The target is an Ig-like domain-containing protein from the haplochromine cichlids. Its binding site lies mainly on strands rich in arginine, lysine and tryptophan, together with neighbouring loops, one of them acidic.

Target sequence: MEVKDGEESIQLPFKSTGDLPDDIRVKWWRDDPEPMVMVHVYQNKSDQPDKQDEEYRGRTETSKKLLETGNLSLTLKHPTVSDTGRYRCRVDSRNIWREKTVLLKVGDQVWPFAHSL

Starting design, a helical minibinder of 94 residues: SLREALIRLLNLAPELLREILSLPNLNEEERRNVLERFRYDAEIAREKARRYYREYEENGRRERIERRRERLIRSLRRMLEDQAENIIEDIESQ

Backbone model:
Amino acid sequence: MEVKDGEESIQLPFKSTGDLPDDIRVKWWRDDPEPMVMVHVYQNKSDQPDKQDEEYRGRTETSKKLLETGNLSLTLKHPTVSDTGRYRCRVDSRNIWREKTVLLKVGDQVWPFAHSL
Amino acid sequence: SLREALIRLLNLAPELLREILSLPNLNEEERRNVLERFRYDAEIAREKARRYYREYEENGRRERIERRRERLIRSLRRMLEDQAENIIEDIESQ
């Protein structure tokens, strides 16, 4: 998906069936570019900001009704070009295991190719 | 050698998987679940290792390639450790 730099927030989509078990773990990673970073953690019935990597703390949230609705979509606040990457959501419990990948590109501004060196 | 390091990256997941499967008291269904979870992570590791090797062949810039290798190893270890932690928690919650 593509969004412009300067958006207040965006949503990385992931929807499942509703009425999820309450022992579910929901973890969003950015696994490309390297290194992988932990973007958002929901576990033990709450968000776990201590488990997020620092660059995403305070910038992510999921639905308050994620268990009832199955809406696992990630809201990312104030996206910048540095948030461009491949995002993966892992959802598991003792009876459920599922993953989804979302490709995110942020901004109309094209960084010169050589600056990554 | 760098080629040896690439081969080790391709084998990272099997070593961790073998250690978890040696835990006592896993039944057949639990073993199957562990294998399936790590099979997914192993495919990600293979994809990233193949891309790393291709870039090494194309670019030849040793210092940039070495820093990318270090970041890749750290990332894959973190992913596999997270999977192992989840599996251990599920086994212990029975």

All structures and changes in binding described here are computed, not measured. Each trial makes replacements in the template, meaning the best binder so far.

Does the binder hold the target more tightly or more loosely with leucine 72 to tyrosine?

Prediction: More loosely. The binder's Leu72, in helix 3, rests against the target's loop residue Glu34. A larger ring may be hard to fit in these surroundings, but the variant cannot be placed reliably, so the cause is uncertain.

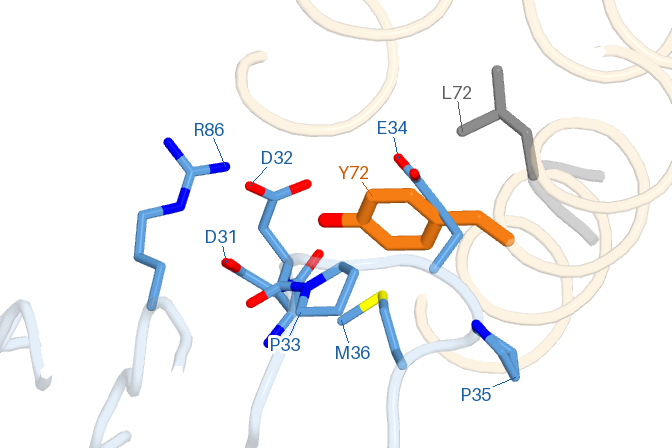
Leucine 72 to tyrosine, laid onto the earlier pose near the target's Glu34 and Pro35, with the old side chain gray, the new one orange and target residues blue. These views use one predicted model apiece and draw its polar contacts as dashes; the text counts only contacts that most of the models share.

In which direction do isoleucine 44 to leucine, glutamate 47 to glutamine and glutamate 89 to aspartate push binding?

Prediction: Downward, with no dependable pose. In the template, Ile44 lies against the target's Arg88, while Glu47 and Glu89 form salt bridges with the target's Arg86 and Arg25. Neutralizing one acid and shortening the other could weaken both pairings, though no replacement can be singled out.

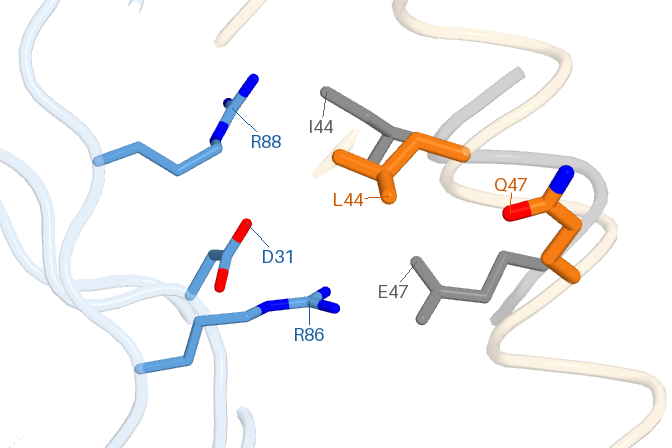
Isoleucine 44 to leucine and glutamate 47 to glutamine, with the target's Asp31, Arg86 and Arg88.

Is complex formation favoured or disfavoured by tyrosine 40 to asparagine, glutamate 47 to tyrosine and methionine 79 to tryptophan?

Prediction: Strongly disfavoured. The binder's Tyr40 covers the target's Trp97 and hydrogen-bonds to its Glu99, while the binder's Met79 touches the target's Met36. The trial removes that ring, drops the charge facing the target's Arg86 and adds bulk at 79. Any of these could contribute, and the new arrangement is unresolved.

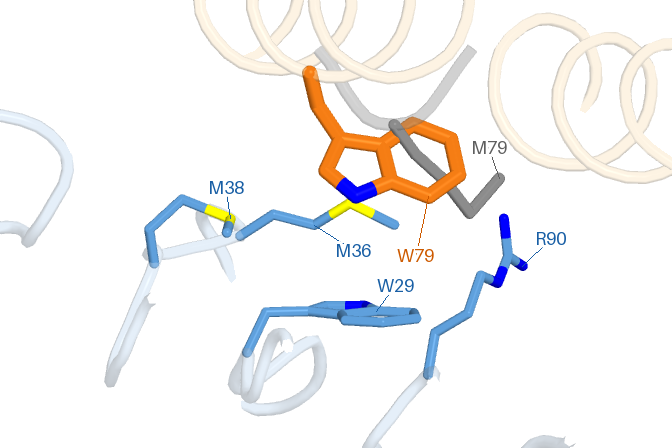
Methionine 79 to tryptophan, with the target's Trp29, Met36, Met38 and Arg90.

Does arginine 51 to phenylalanine tighten or loosen binding?

Prediction: It loosens it greatly. The binder's Arg51, in helix 2, forms a salt bridge with the target's Asp32. The variant has no trustworthy pose, but an uncharged ring is probably a poor partner for this acidic loop.

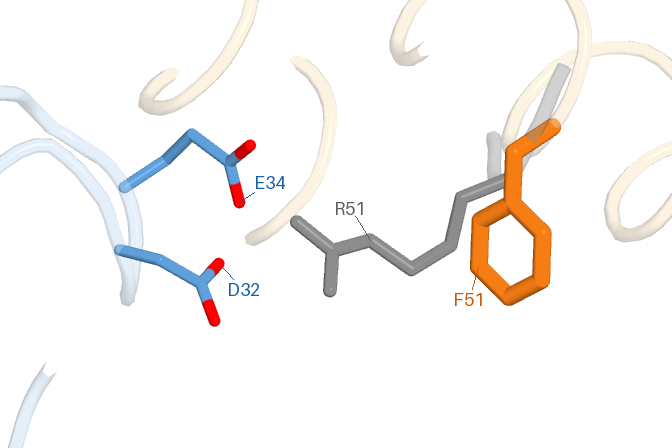
Arginine 51 to phenylalanine, laid onto the earlier pose beside the target's Asp32 and Glu34.

Which way does binding move with arginine 64 to glycine, arginine 71 to valine and leucine 72 to glutamate?

Prediction: Downward, and the placement becomes uncertain. The binder's Arg64 has no steady partner, while Arg71 and Leu72 lean on the target's Pro35 and Glu34. Glycine may destabilize helix 3, valine has less reach, and the new glutamate may repel the target's Glu34. Their effects cannot be separated.

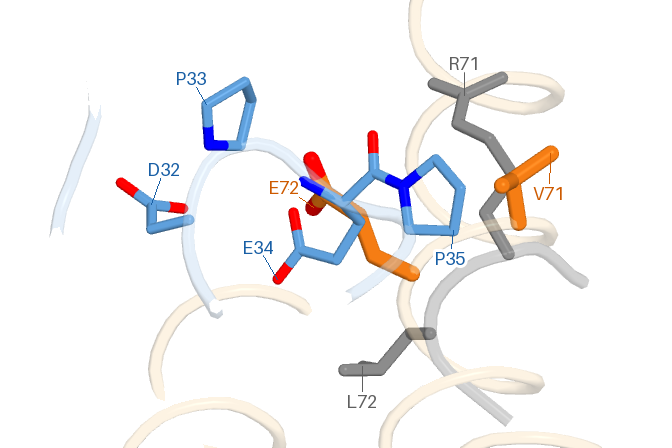
Arginine 71 to valine and leucine 72 to glutamate, laid onto the earlier pose by the target's Glu34 and Pro35.

Does arginine 78 to lysine favour or disfavour the complex?

Prediction: It disfavours it heavily. From helix 3, the binder's Arg78 lies on the target's Trp29 and pairs with its Asp53. Lysine keeps the charge, so arginine's flat, hydrogen-bonding tip may be what counts, although no reliable pose confirms this.

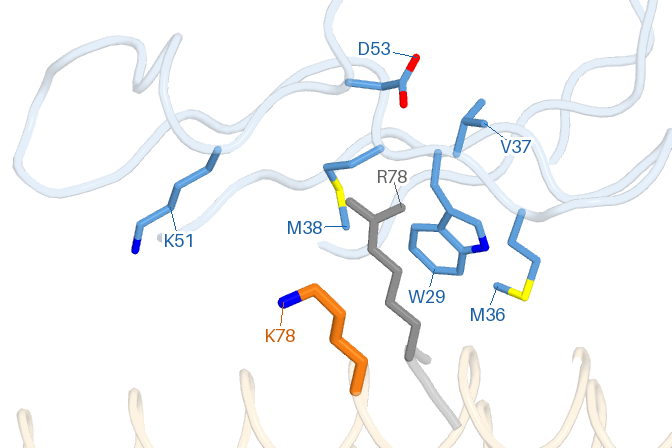
Arginine 78 to lysine, with the target's Trp29, Lys51 and Asp53.

Is binding tighter or looser than the template's with proline 14 to glutamate?

Prediction: Much tighter. Neither residue makes steady contact from this position in helix 1. Elsewhere, the binder's Arg37 gains a hydrogen bond to the backbone of the target's Ser93, and the binder's Glu89 gains one to the target's Gln43. The effect seems indirect, perhaps through a steadier helix or added negative charge. Glu14 joins the template.

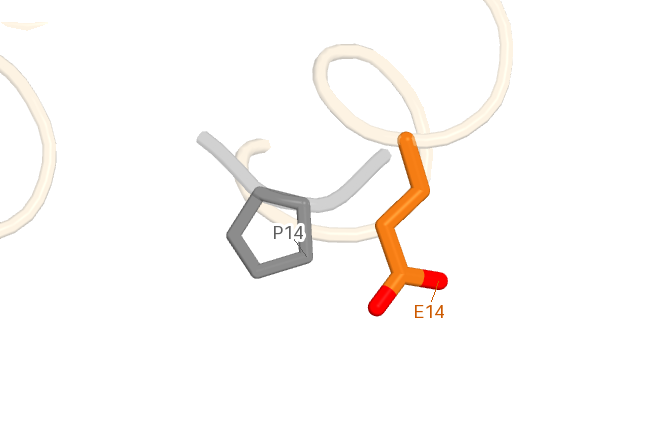
Proline 14 to glutamate, with no target residue close enough to draw.

In which direction does lysine 48 to tyrosine push binding?

Prediction: Sharply downward. The binder's Lys48, in helix 2, hydrogen-bonds to the backbone of the target's Asp31 and pairs with its Glu34. Tyrosine keeps the backbone bond and reaches the target's Met36, but loses the salt bridge. That charge pairing seems worth more than the added packing, though contacts also change elsewhere.

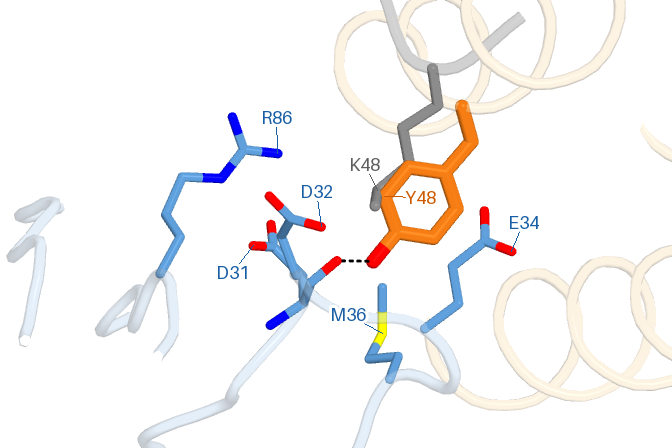
Lysine 48 to tyrosine, with the target's Asp31, Glu34 and Met36.

Is complex formation favoured or disfavoured by arginine 78 to isoleucine?

Prediction: Disfavoured. The binder's Arg78 engages the target's Trp29, Asp53 and Met36 backbone, whereas isoleucine touches only the target's Lys51, and the binder shifts. Since lysine also falls short here, arginine's combination of shape and hydrogen bonding probably helps seat this template.

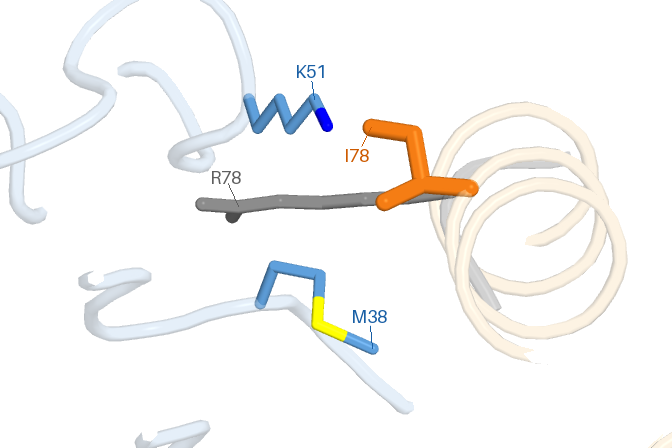
Arginine 78 to isoleucine, with the old binder laid onto the new pose near the target's Met38 and Lys51.

Does the aspartate 90 to asparagine variant bind more tightly or more loosely?

Prediction: Far more loosely, with no convincing placement. Near the end of helix 3, the binder's Asp90 forms a salt bridge with the target's Arg25 and nestles against its Ser93 and Arg94. Asparagine is similar in size, which points to the lost charge as the cause.

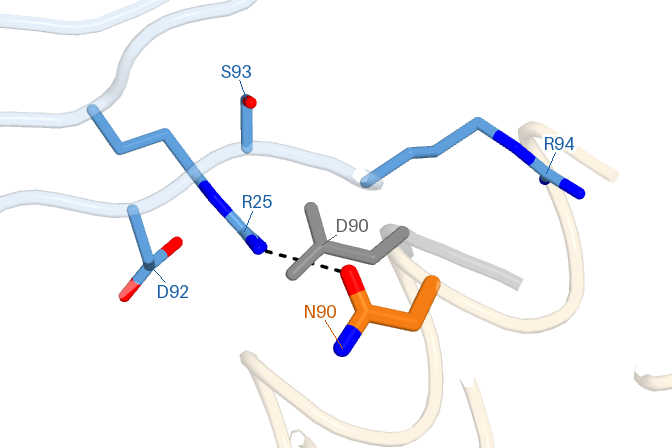
Aspartate 90 to asparagine, with the target's Arg25, Asp92, Ser93 and Arg94.

Where does aspartate 82 to serine take binding?

Prediction: A long way down. The binder's Asp82, in helix 3, lies against the target's Trp29 and forms a salt bridge with its Lys27. Serine leaves the tryptophan and keeps only a hydrogen bond to the lysine, apparently a poor substitute for a charge pair.

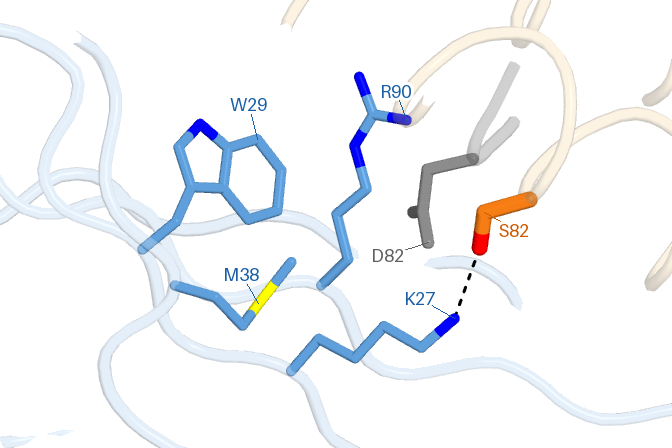
Aspartate 82 to serine, with the target's Lys27, Trp29 and Arg90.

Do tyrosine 40 to glutamate, isoleucine 44 to valine and arginine 68 to glutamine favour or disfavour the complex?

Prediction: They strongly disfavour it, and no clear pose emerges. The binder trades its ring on the target's Trp97 for an acid near the target's Glu99, offers less surface to the target's Arg88, and gives up a salt bridge to its Glu34. Both trials replacing Tyr40 fare badly, but neither isolates it.

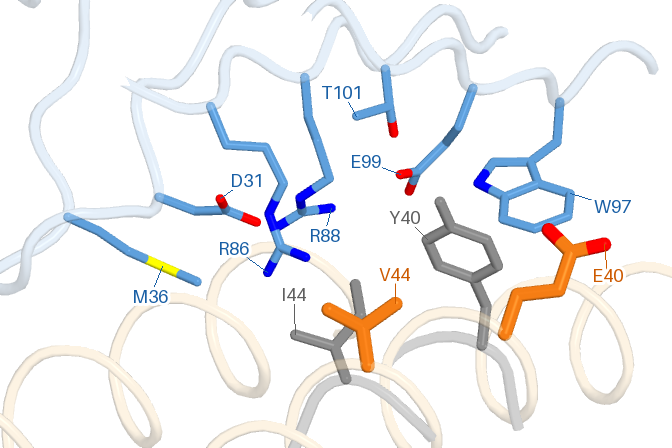
Tyrosine 40 to glutamate and isoleucine 44 to valine, laid onto the earlier pose by the target's Arg88, Trp97 and Glu99.

Does aspartate 41 to serine give a tighter or a looser complex?

Prediction: A much looser one. The binder's Asp41, in helix 2, pairs with the target's Arg90. Short, neutral serine cannot form that salt bridge, a likely explanation even though the variant's position is unsettled.

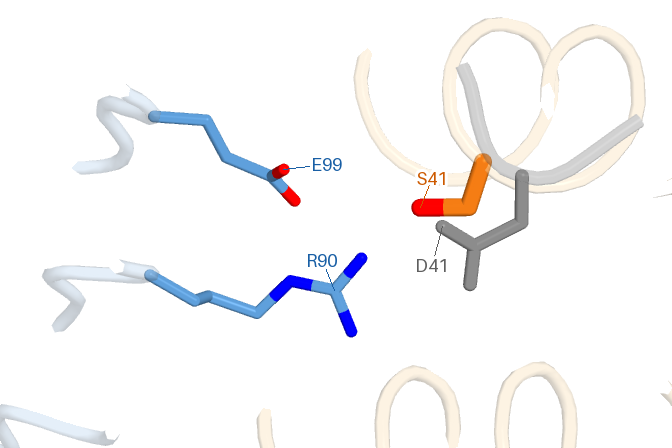
Aspartate 41 to serine, laid onto the earlier pose near the target's Arg90 and Glu99.

In which direction does glutamine 83 to leucine push binding?

Prediction: Steeply downward, without a reliable pose. The binder's Gln83, in helix 3, only grazes the target's Arg90, Asp92 and Trp97, so its contacts hardly explain the loss. Leucine may be unwelcome beside charged groups that need polar partners.

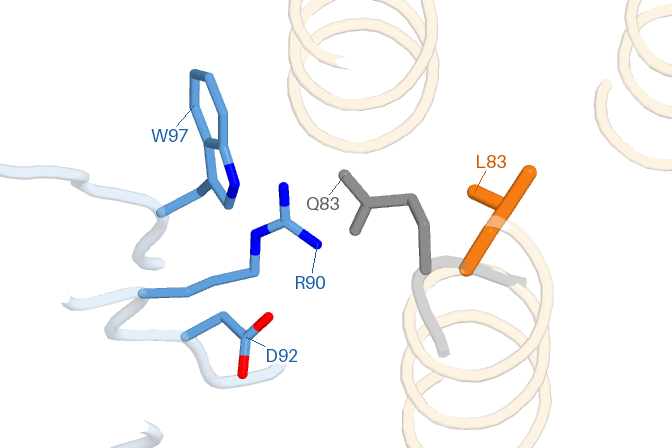
Glutamine 83 to leucine, with the target's Arg90, Asp92 and Trp97.

Is complex formation favoured or disfavoured by asparagine 86 to aspartate?

Prediction: Favoured. The binder's Asn86, in helix 3, hydrogen-bonds to the target's Arg25 and Lys27. Aspartate forms salt bridges with both while keeping much the same shape, which seems to outweigh repulsion from the target's nearby Asp92. Asp86 joins Glu14 in the template.

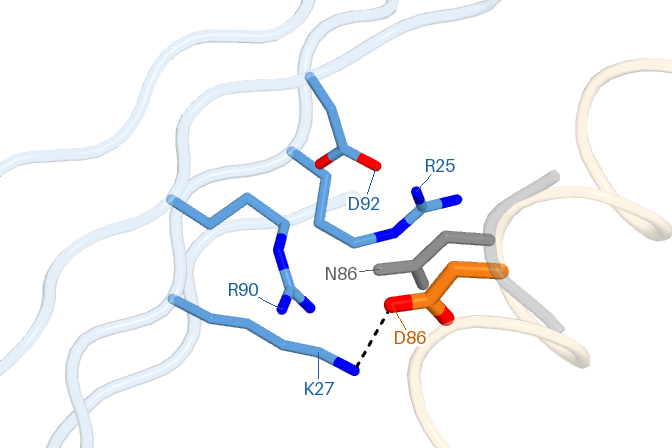
Asparagine 86 to aspartate, with the target's Arg25, Lys27 and Asp92.

On this template, does leucine 72 to tyrosine make binding tighter or looser?

Prediction: Far looser. Like leucine, the binder's Tyr72 rests on the target's Glu34, and it finds no new partner. Meanwhile the binder's Glu36 and Arg37 lose touch with the target's Trp97 and Asp92, respectively. The local contact does not explain the drop.

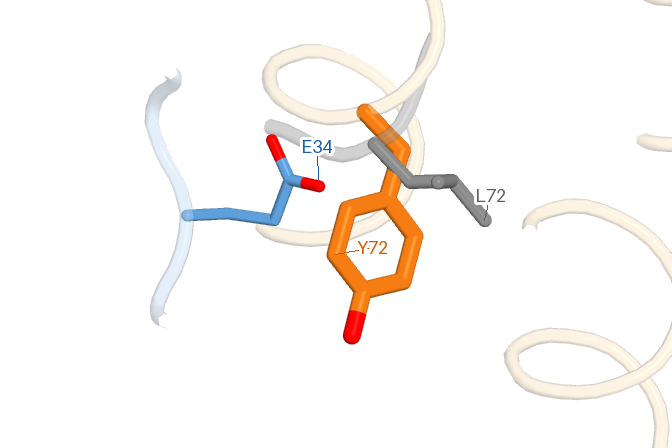
Leucine 72 to tyrosine, beside the target's Glu34.

Which way do arginine 67 to glutamate, leucine 72 to tyrosine and methionine 79 to tyrosine push binding?

Prediction: Upward, with a shift in pose. Position 67 has no steady contact before or after. The binder's Tyr72 now touches the target's Pro35 as well as Glu34. Its Tyr79 keeps methionine's packing on the target's Trp29 and Met36 and adds hydrogen bonds to the target's Arg88 and Arg90. Since Tyr72 alone is harmful, the gain appears to need one or both companions, plausibly Tyr79, though that is untested alone. All three are kept.

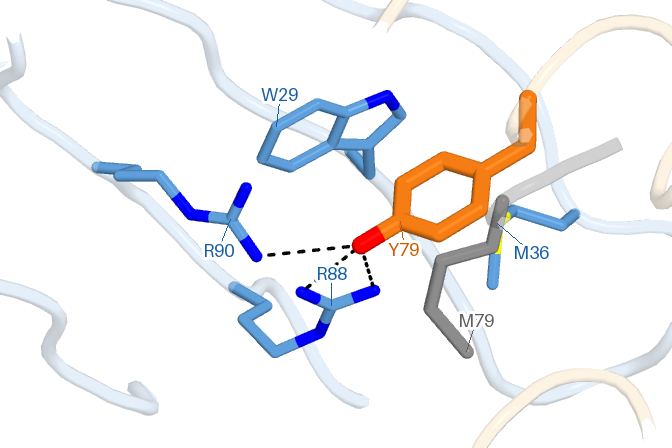
Methionine 79 to tyrosine, with the target's Trp29, Met36, Arg88 and Arg90.

The best design overall carries Glu14, Glu67, Tyr72, Tyr79 and Asp86. It is predicted to bind far better than the starting design, and its interface is modelled with confidence.

Final design: SLREALIRLLNLAEELLREILSLPNLNEEERRNVLERFRYDAEIAREKARRYYREYEENGRRERIEERRERYIRSLRRYLEDQAEDIIEDIESQ

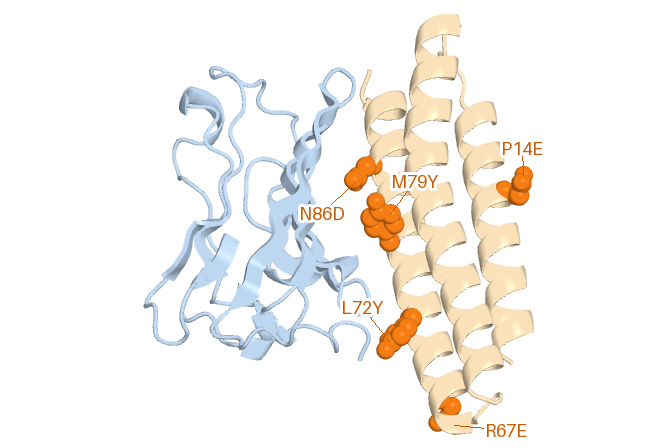
The final complex, with the target pale blue, the binder pale orange and the side chains that differ from the start as orange spheres.

The predictions favour a binder that matches the target's charges patch by patch. Aspartates at binder positions 41, 82, 86 and 90 meet the target's Arg90, Lys27 and Arg25, and each does better than the neutral alternative tried. The target's acidic loop around Glu34 calls for positive side chains, supplied by the binder's Lys48 and Arg51.

Between these patches, the binder's Tyr40 covers the target's Trp97, and its Tyr79 combines packing with hydrogen bonds to the target's arginines, though neither is tested alone. Polar glutamine is preferred to leucine at binder position 83, and glutamate to proline at 14, away from the interface. Arginine is the best residue tried at 78, although it is not among the final pose's main contacts.

The predictions argue against neutralizing the paired aspartates, putting aromatic rings at binder positions 48 or 51, and introducing Tyr72 on its own.